# Designing a nanobody against a YlxR domain-containing protein

The nanobody covers a largely helical face of the target, a YlxR domain-containing protein, where nonpolar side chains lie among histidines, glutamines and acidic residues. All structures and binding outcomes here come from computation, and none has been measured.

Target sequence: MIDCNPTIVRFCVACRQLINRCRLLRVTRDYEYGIVIEKGVGRSAYICSHHVCIIEAYHKKRLQRALHCQVADTTYAALEQRLQCNGCRR

Starting nanobody: QVQLVESGGGLVQPRGSLRLSCAASGFTISDYPISWYRQAPGKEREMVSTIFPILGTTNYSDSVKGRFTISRDNAKNTVYLHMNSLKPEDTAVYYCNADNGYGSPWGQGTQVTVSS

Here is the predicted structure of the unmutated complex.
């Protein structure tokens, strides 16, 4: 929260709203490593770090359209699991 | 109104088995990660297991891995915790919760007691 730059916003491919970058997950089509999350260089798409948006993107193939490539189900599952790890330790 | 109701608890002998149910109303269970938690007297609530929506991937705490299985029945809008090889240290109130990032209210839970 304090570490967020409030002036940086990006478009969420799921909810189609401009969202503060620090509340988004970045998915990148890296020419060398393929589809990677929160890293890589290349065409990128952003999704709210929120289960509702990830599920919507999965059902509507929002990452595939935004990145112009196939996106495996495991990529969407990995996005889900990142939400569990960040700040949700037990 | 969004609600999760736990049931299926009871008294069971060591090495016994029990199936807990988590019935959802007001939302579709397969749209969210659903987790089981437990709380023994004098201890903090701890996560036991989670089932995720997209691939049905499951996670377990080390203390229950290999003995407990989480599963989901979308037709009944219900998540189950199948508990095998029960031990006295599994004695606790068990809760289920939808991990949607906003914090669902906790239910009453269901008591599991493993006697010696």

Numbering is sequential along each chain and follows no antibody scheme. Mutations are always in the binder, and target residues are labelled as such. Each variant is compared with its parent, the best design so far.

At the start, CDR2 makes most of the contacts. F52 rests on target E80, Q81 and Q84, P53 on target I55 and E80, and L55 on target D73, T74 and A77. I54 lies against target I55, Y58, Y76 and E80, with a backbone hydrogen bond to the last. In CDR1, P33 meets target H51.

## 1. F52L+L55E

F52L+L55E, both in CDR2, gives a predicted loss. The variant cannot be placed reliably, so its contacts are unknown. Leucine offers less surface than the ring lying across target E80, Q81 and Q84, while glutamate brings negative charge near target D73. Either could be responsible.

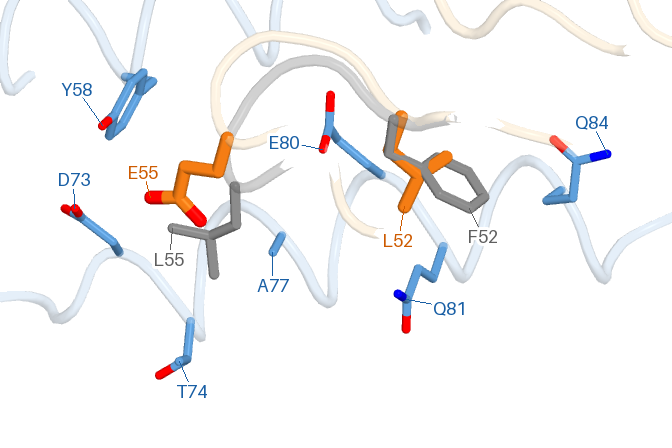
F52L+L55E laid onto the parent's pose near target D73, A77, E80 and Q84, with old side chains gray, new ones orange and target residues blue. In every panel, a dashed line is a polar contact in that particular model; the text goes by what most predictions agree on, which may be fewer bonds.

## 2. F52S+I54T+Y102V

F52S+I54T+Y102V is expected to reduce affinity, and its binding position is uncertain. The CDR2 mutations put small hydroxyl side chains where the parent packs against target Q81, I55 and Y76. Lost nonpolar surface is a likelier cause than the change to Y102, which has no stable contact from CDR3.

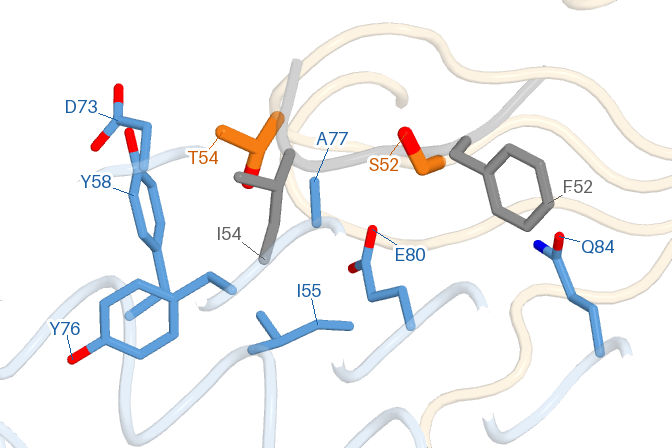
I54T and F52S with target I55, Y58, Y76, E80 and Q84.

## 3. D99N+G103Y

With D99N+G103Y in CDR3, predicted affinity is essentially unchanged. Residue 99 only grazes target H51, charged or not, and tyrosine at 103 finds no lasting partner, just like glycine. The starting design remains the parent.

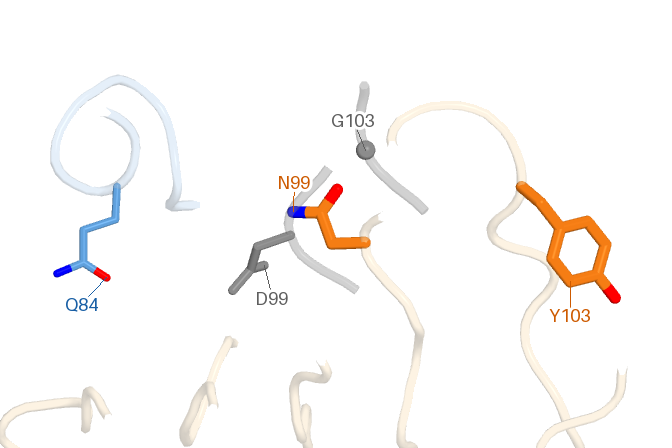
D99N and G103Y with target Q84.

## 4. T50Y+L55R+D99L

A predicted loss follows from T50Y+L55R+D99L, and no dependable pose emerges. In the parent, T50 in CDR2 and D99 in CDR3 brush target Q84 and H51, respectively. Arginine at 55 might seem suited to target D73, but it replaces a leucine that also covers target T74 and A77. That exchange or the bulky tyrosine may disturb the fit.

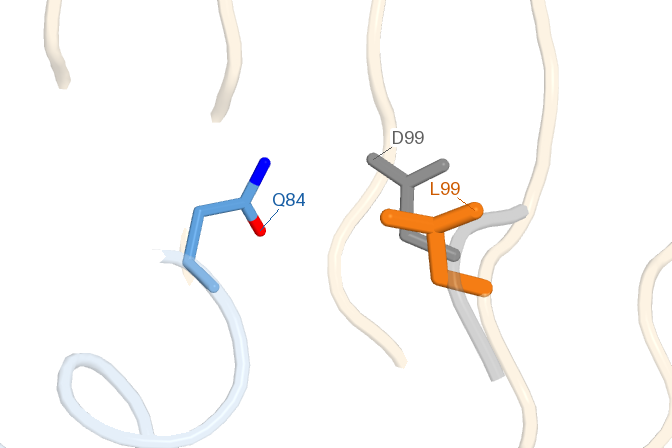
D99L laid onto the parent's pose, with target Q84.

## 5. Y32L+P53A+G101D

Y32L+P53A+G101D produces a large predicted gain. In CDR3, where G101 had no steady partner, D101 packs against target H50 and H51 and hydrogen-bonds to H50 and to the backbone of target H51 and V52. These residues begin a helix, where exposed backbone NH groups suit a carboxylate.

In CDR2, A53 trades proline's packing on target I55 and E80 for a backbone hydrogen bond to E80, plausibly because alanine has the NH that proline lacks. In CDR1, L32 loses tyrosine's faint contact with target V52. No mutation can be credited alone, and all three carry forward in the new parent.

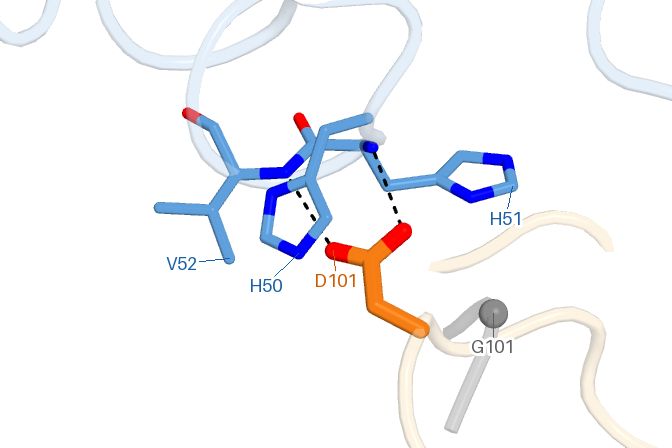
G101D with target H50, H51 and V52.

## 6. I54R+L55M

I54R+L55M in CDR2 is expected to reduce affinity sharply. The model finds no convincing placement. The parent's I54 sits among target I55, Y58, Y76, A77 and E80, a mostly nonpolar site that probably accommodates a long, charged side chain poorly. Methionine keeps 55 nonpolar but changes its shape, and may add to the cost.

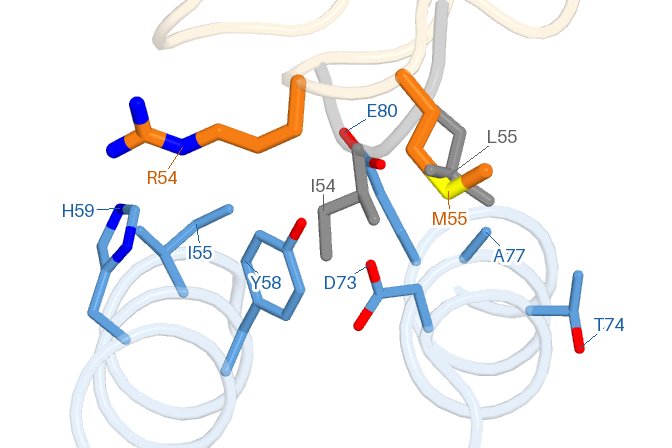
I54R+L55M laid onto the parent's pose, with target I55, Y58, D73, A77 and E80.

## 7. S35M+A53S+I54V

For S35M+A53S+I54V, the predicted loss is large. In CDR2, V54 keeps its backbone bond to target E80 and still touches target Y58, Y76 and A77, but stops packing on target I55 and E80. S53 adds a hydrogen bond to E80, while residue 35 in CDR1 still only skims target Q84. The pose shifts, and D99 gains a bond to target H51. The added polar contacts apparently do not compensate for the lost packing and altered fit.

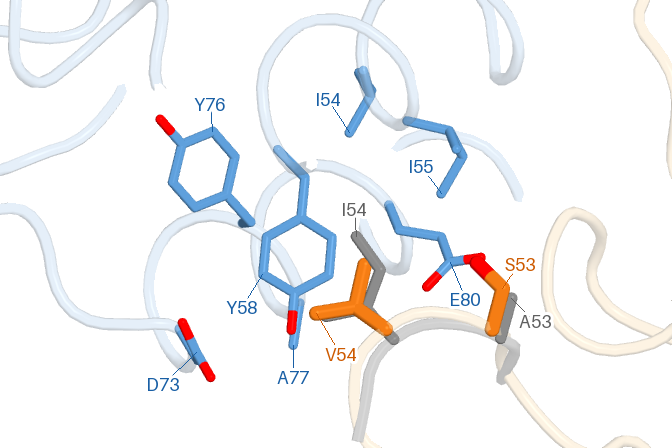
I54V and A53S with target I55, Y58, Y76, A77 and E80.

## 8. F52I+P105L

F52I+P105L brings a predicted loss. In CDR2, I52 retains contact with target E80, Q81 and Q84 and adds target A77, while binder N59 gains a hydrogen bond to Q81. Position 105 in CDR3 stays off the interface. The contacts do not explain the loss, although a flat ring may fit better at 52, or proline may help shape CDR3.

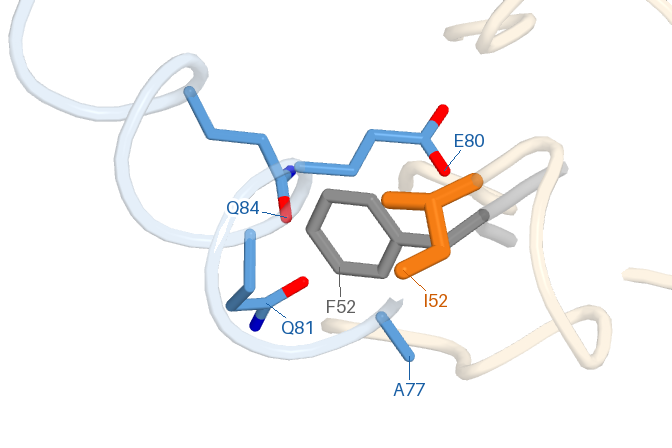
F52I with target A77, E80, Q81 and Q84.

## 9. I54K+T57S+N59R

The CDR2 combination I54K+T57S+N59R is expected to weaken binding greatly, and leaves the pose unresolved. Lysine, like arginine earlier, would bring charge into the nonpolar site around 54. The variant also replaces N59, which hydrogen-bonds to target Q84, and trims T57, which lightly touches target A77 and Q81, so the cost may be shared.

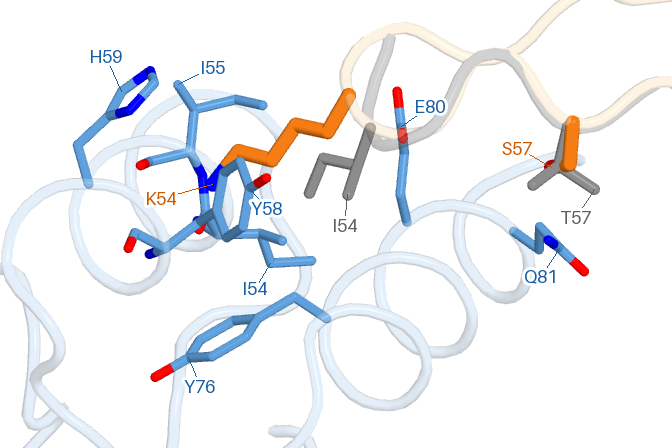
I54K and T57S laid onto the parent's pose, with target I55, Y58, Y76, E80 and Q81.

## 10. T57Q+N97F

T57Q+N97F leaves predicted affinity about level. In CDR2, Q57 turns a glancing contact into a hydrogen bond with target Q81. In CDR3, F97 packs against target R90, where asparagine had no regular partner. These contacts may be too exposed to add much, and variant 5 stays the parent.

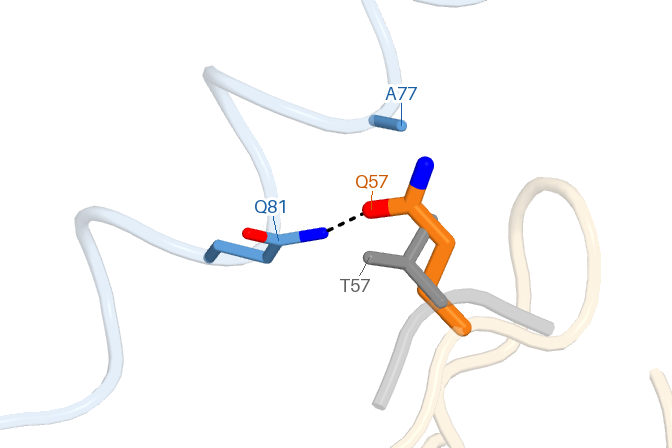
T57Q with target A77 and Q81.

## 11. D99V+N100I

D99V+N100I in CDR3 is expected to reduce affinity. V99 packs on target H51 in place of the parent's backbone hydrogen bond, and residue 100, previously unengaged, grazes target R89. T57 gains a bond to target Q81, but D101 loses its packing on H51 and its bonds to the backbone of target H51 and V52. The two branched side chains may reshape the loop and pull D101 out of position.

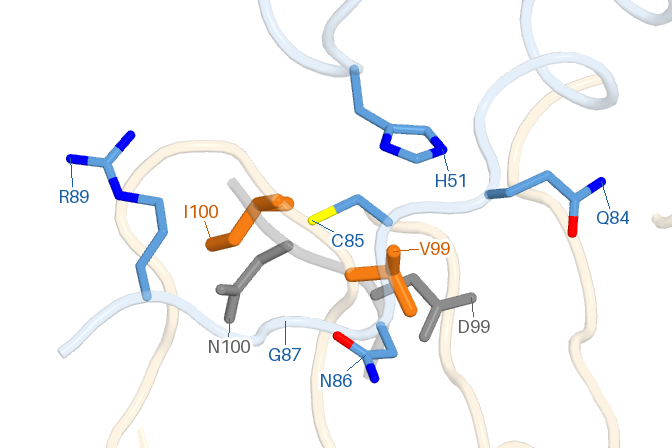
D99V+N100I with target H51, N86, G87 and R89.

## 12. F52N+L55Q+P105Y

A large predicted loss comes with F52N+L55Q+P105Y, for which the model settles on no clear arrangement. Polar amides replace the CDR2 side chains covering the target from D73 to Q84, probably weakening the packing along that stretch. P105 in CDR3 has no steady contact, so any effect there could be indirect.

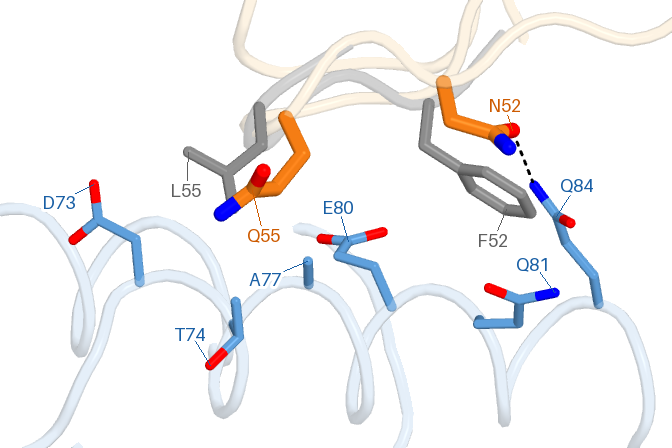
L55Q and F52N with target D73, T74, A77, E80, Q81 and Q84.

## 13. P33V+T50S+L55S

P33V+T50S+L55S is expected to reduce affinity substantially. V33 in CDR1 still packs on target H51. In CDR2, S50 loses threonine's packing and hydrogen bond with target Q84 and merely brushes target C85. S55 leaves target D73 and T74, touching target A77 and Q81 and hydrogen-bonding to E80.

The binder shifts, bringing D31 to target H59, F52 to target H51 and A53 to target I55. However, F52 loses target Q84, and D101 loses its packing and backbone bond with H51. Shrinking the CDR2 side chains appears to unsettle contacts across the interface.

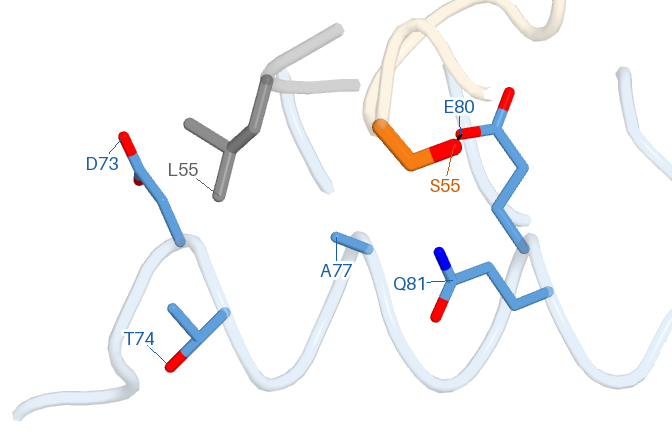
L55S with target D73, T74, A77, E80 and Q81.

## 14. I54V+S104H

I54V+S104H results in a predicted loss. V54 in CDR2 again gives up packing on target I55 and E80, while position 104 in CDR3 has no stable contact before or after. New contacts from T57 to target Q81 and Y102 to target V52 do not make up the difference. Together with variant 7, this suggests that isoleucine's extra carbon helps fill the site.

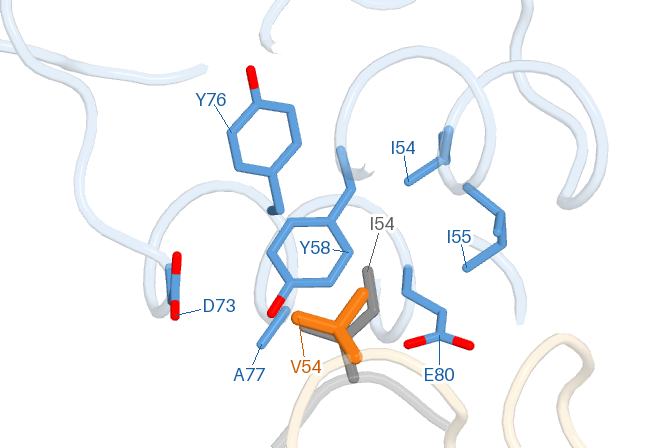
I54V with target I55, Y58, Y76, A77 and E80.

## 15. T57S+D99L+D101N

The model predicts a loss for T57S+D99L+D101N. In CDR3, N101 only skims target S49 and H50, without aspartate's hydrogen bonds, and L99 trades a backbone bond to target H51 for faint contacts with H51 and Q84. S57 in CDR2 bonds to target Q81, but the pose shifts and T50 loses its bond to target Q84. A neutral amide probably suits the helix start less well than a carboxylate, though L99 may also disturb the loop.

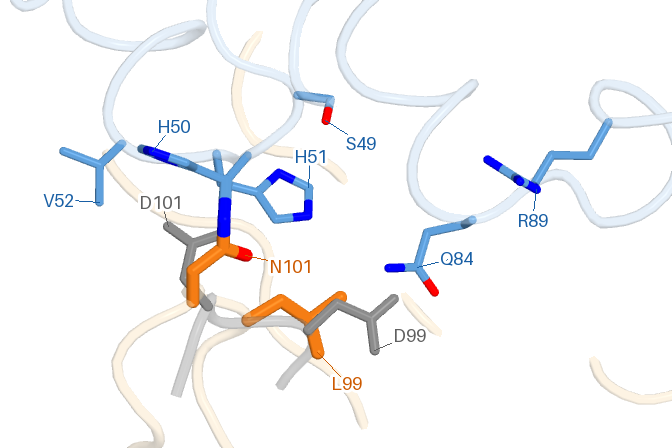
D101N and D99L with target S49, H50, H51, V52 and Q84.

## 16. N100G+Y102E

N100G+Y102E in CDR3 is expected to enhance affinity. Neither position had a steady contact; now G100 just reaches target H51 and E102 still has none. Direct contacts do not account for the gain. Glycine may ease the turn beside D101, and glutamate may complement the target's arginine-bearing tail. Both mutations pass into the new parent.

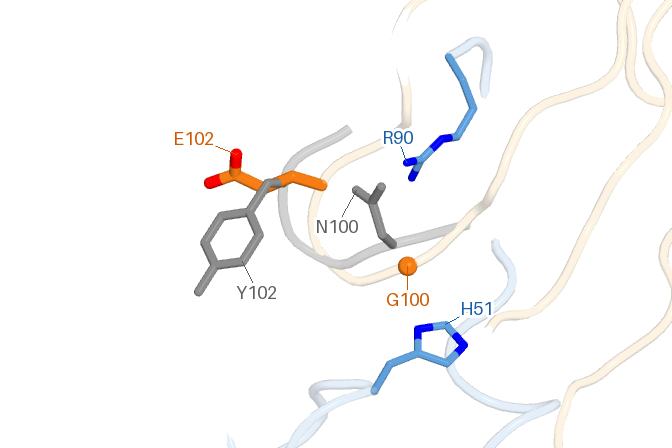
N100G+Y102E with target H51 and R90.

## 17. P33R+S104N

P33R+S104N yields a large predicted gain. In CDR1, R33 preserves the packing on target H51 and adds hydrogen bonds to the backbone of target E80 and L83. A helix ends there, and its exposed carbonyls are natural partners for arginine. In CDR3, residue 104 goes from no stable contact to brushing target N86.

The pose shifts: D31 packs on target I55 and bonds to target H59, and framework Y37 bonds to the backbone of target N86. Meanwhile T50, F52 and N59 give up packing or hydrogen bonds with target Q84. R33 is the likelier driver, though it is not tested alone. Both mutations are kept.

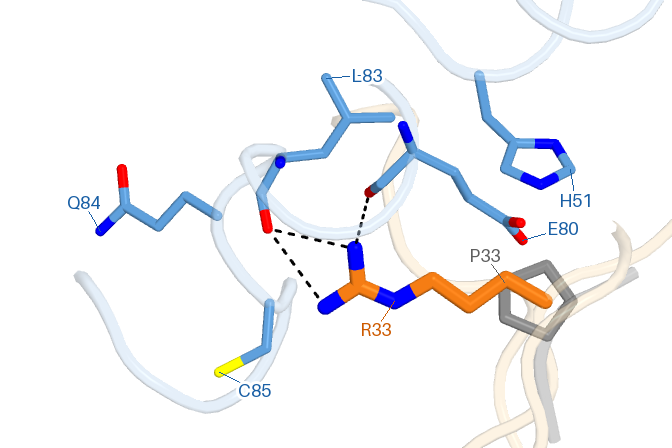
P33R with target H51, E80, L83, Q84 and C85.

## The final design and what the target favors

Variant 17 is the best overall, with a confidently modelled interface and a large predicted gain over the start. It carries Y32L+P33R+P53A+N100G+G101D+Y102E+S104N.

Final nanobody: QVQLVESGGGLVQPRGSLRLSCAASGFTISDLRISWYRQAPGKEREMVSTIFAILGTTNYSDSVKGRFTISRDNAKNTVYLHMNSLKPEDTAVYYCNADGDEGNPWGQGTQVTVSS

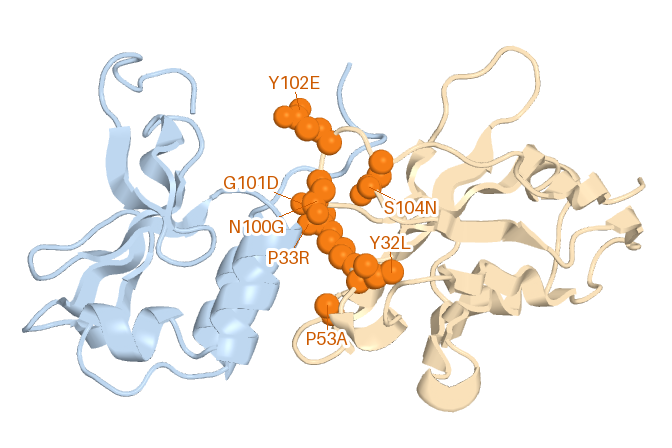
The final complex, with the target pale blue, the binder pale orange and side chains that differ from the start as orange spheres.

The predictions favor a nonpolar CDR2 against the target's helices: phenylalanine at 52 over target E80 and Q81, isoleucine at 54 among target I55, Y58 and Y76, and leucine at 55 over target D73, T74 and A77. Backbone bonds from A53 and I54 to target E80 accompany this packing.

Around that core, they favor polar groups that meet the target's backbone: aspartate at 101 by target H50, H51 and V52, and arginine at 33 reaching target E80 and L83. Glycine at 100 and glutamate at 102 are favored as a pair, with E102 forming a salt bridge to target R89 in the final pose. D31 holds target I55 and H59, while Y37, N97, A98, D99 and W106 engage the target loop from C85 to G87.

The predictions argue against smaller, polar or charged replacements at 52, 54 and 55, nonpolar side chains at 99, and removing the charge at 101, although each was tried only alongside other mutations. Extra hydrogen bonds to target Q81 bring no evident predicted benefit.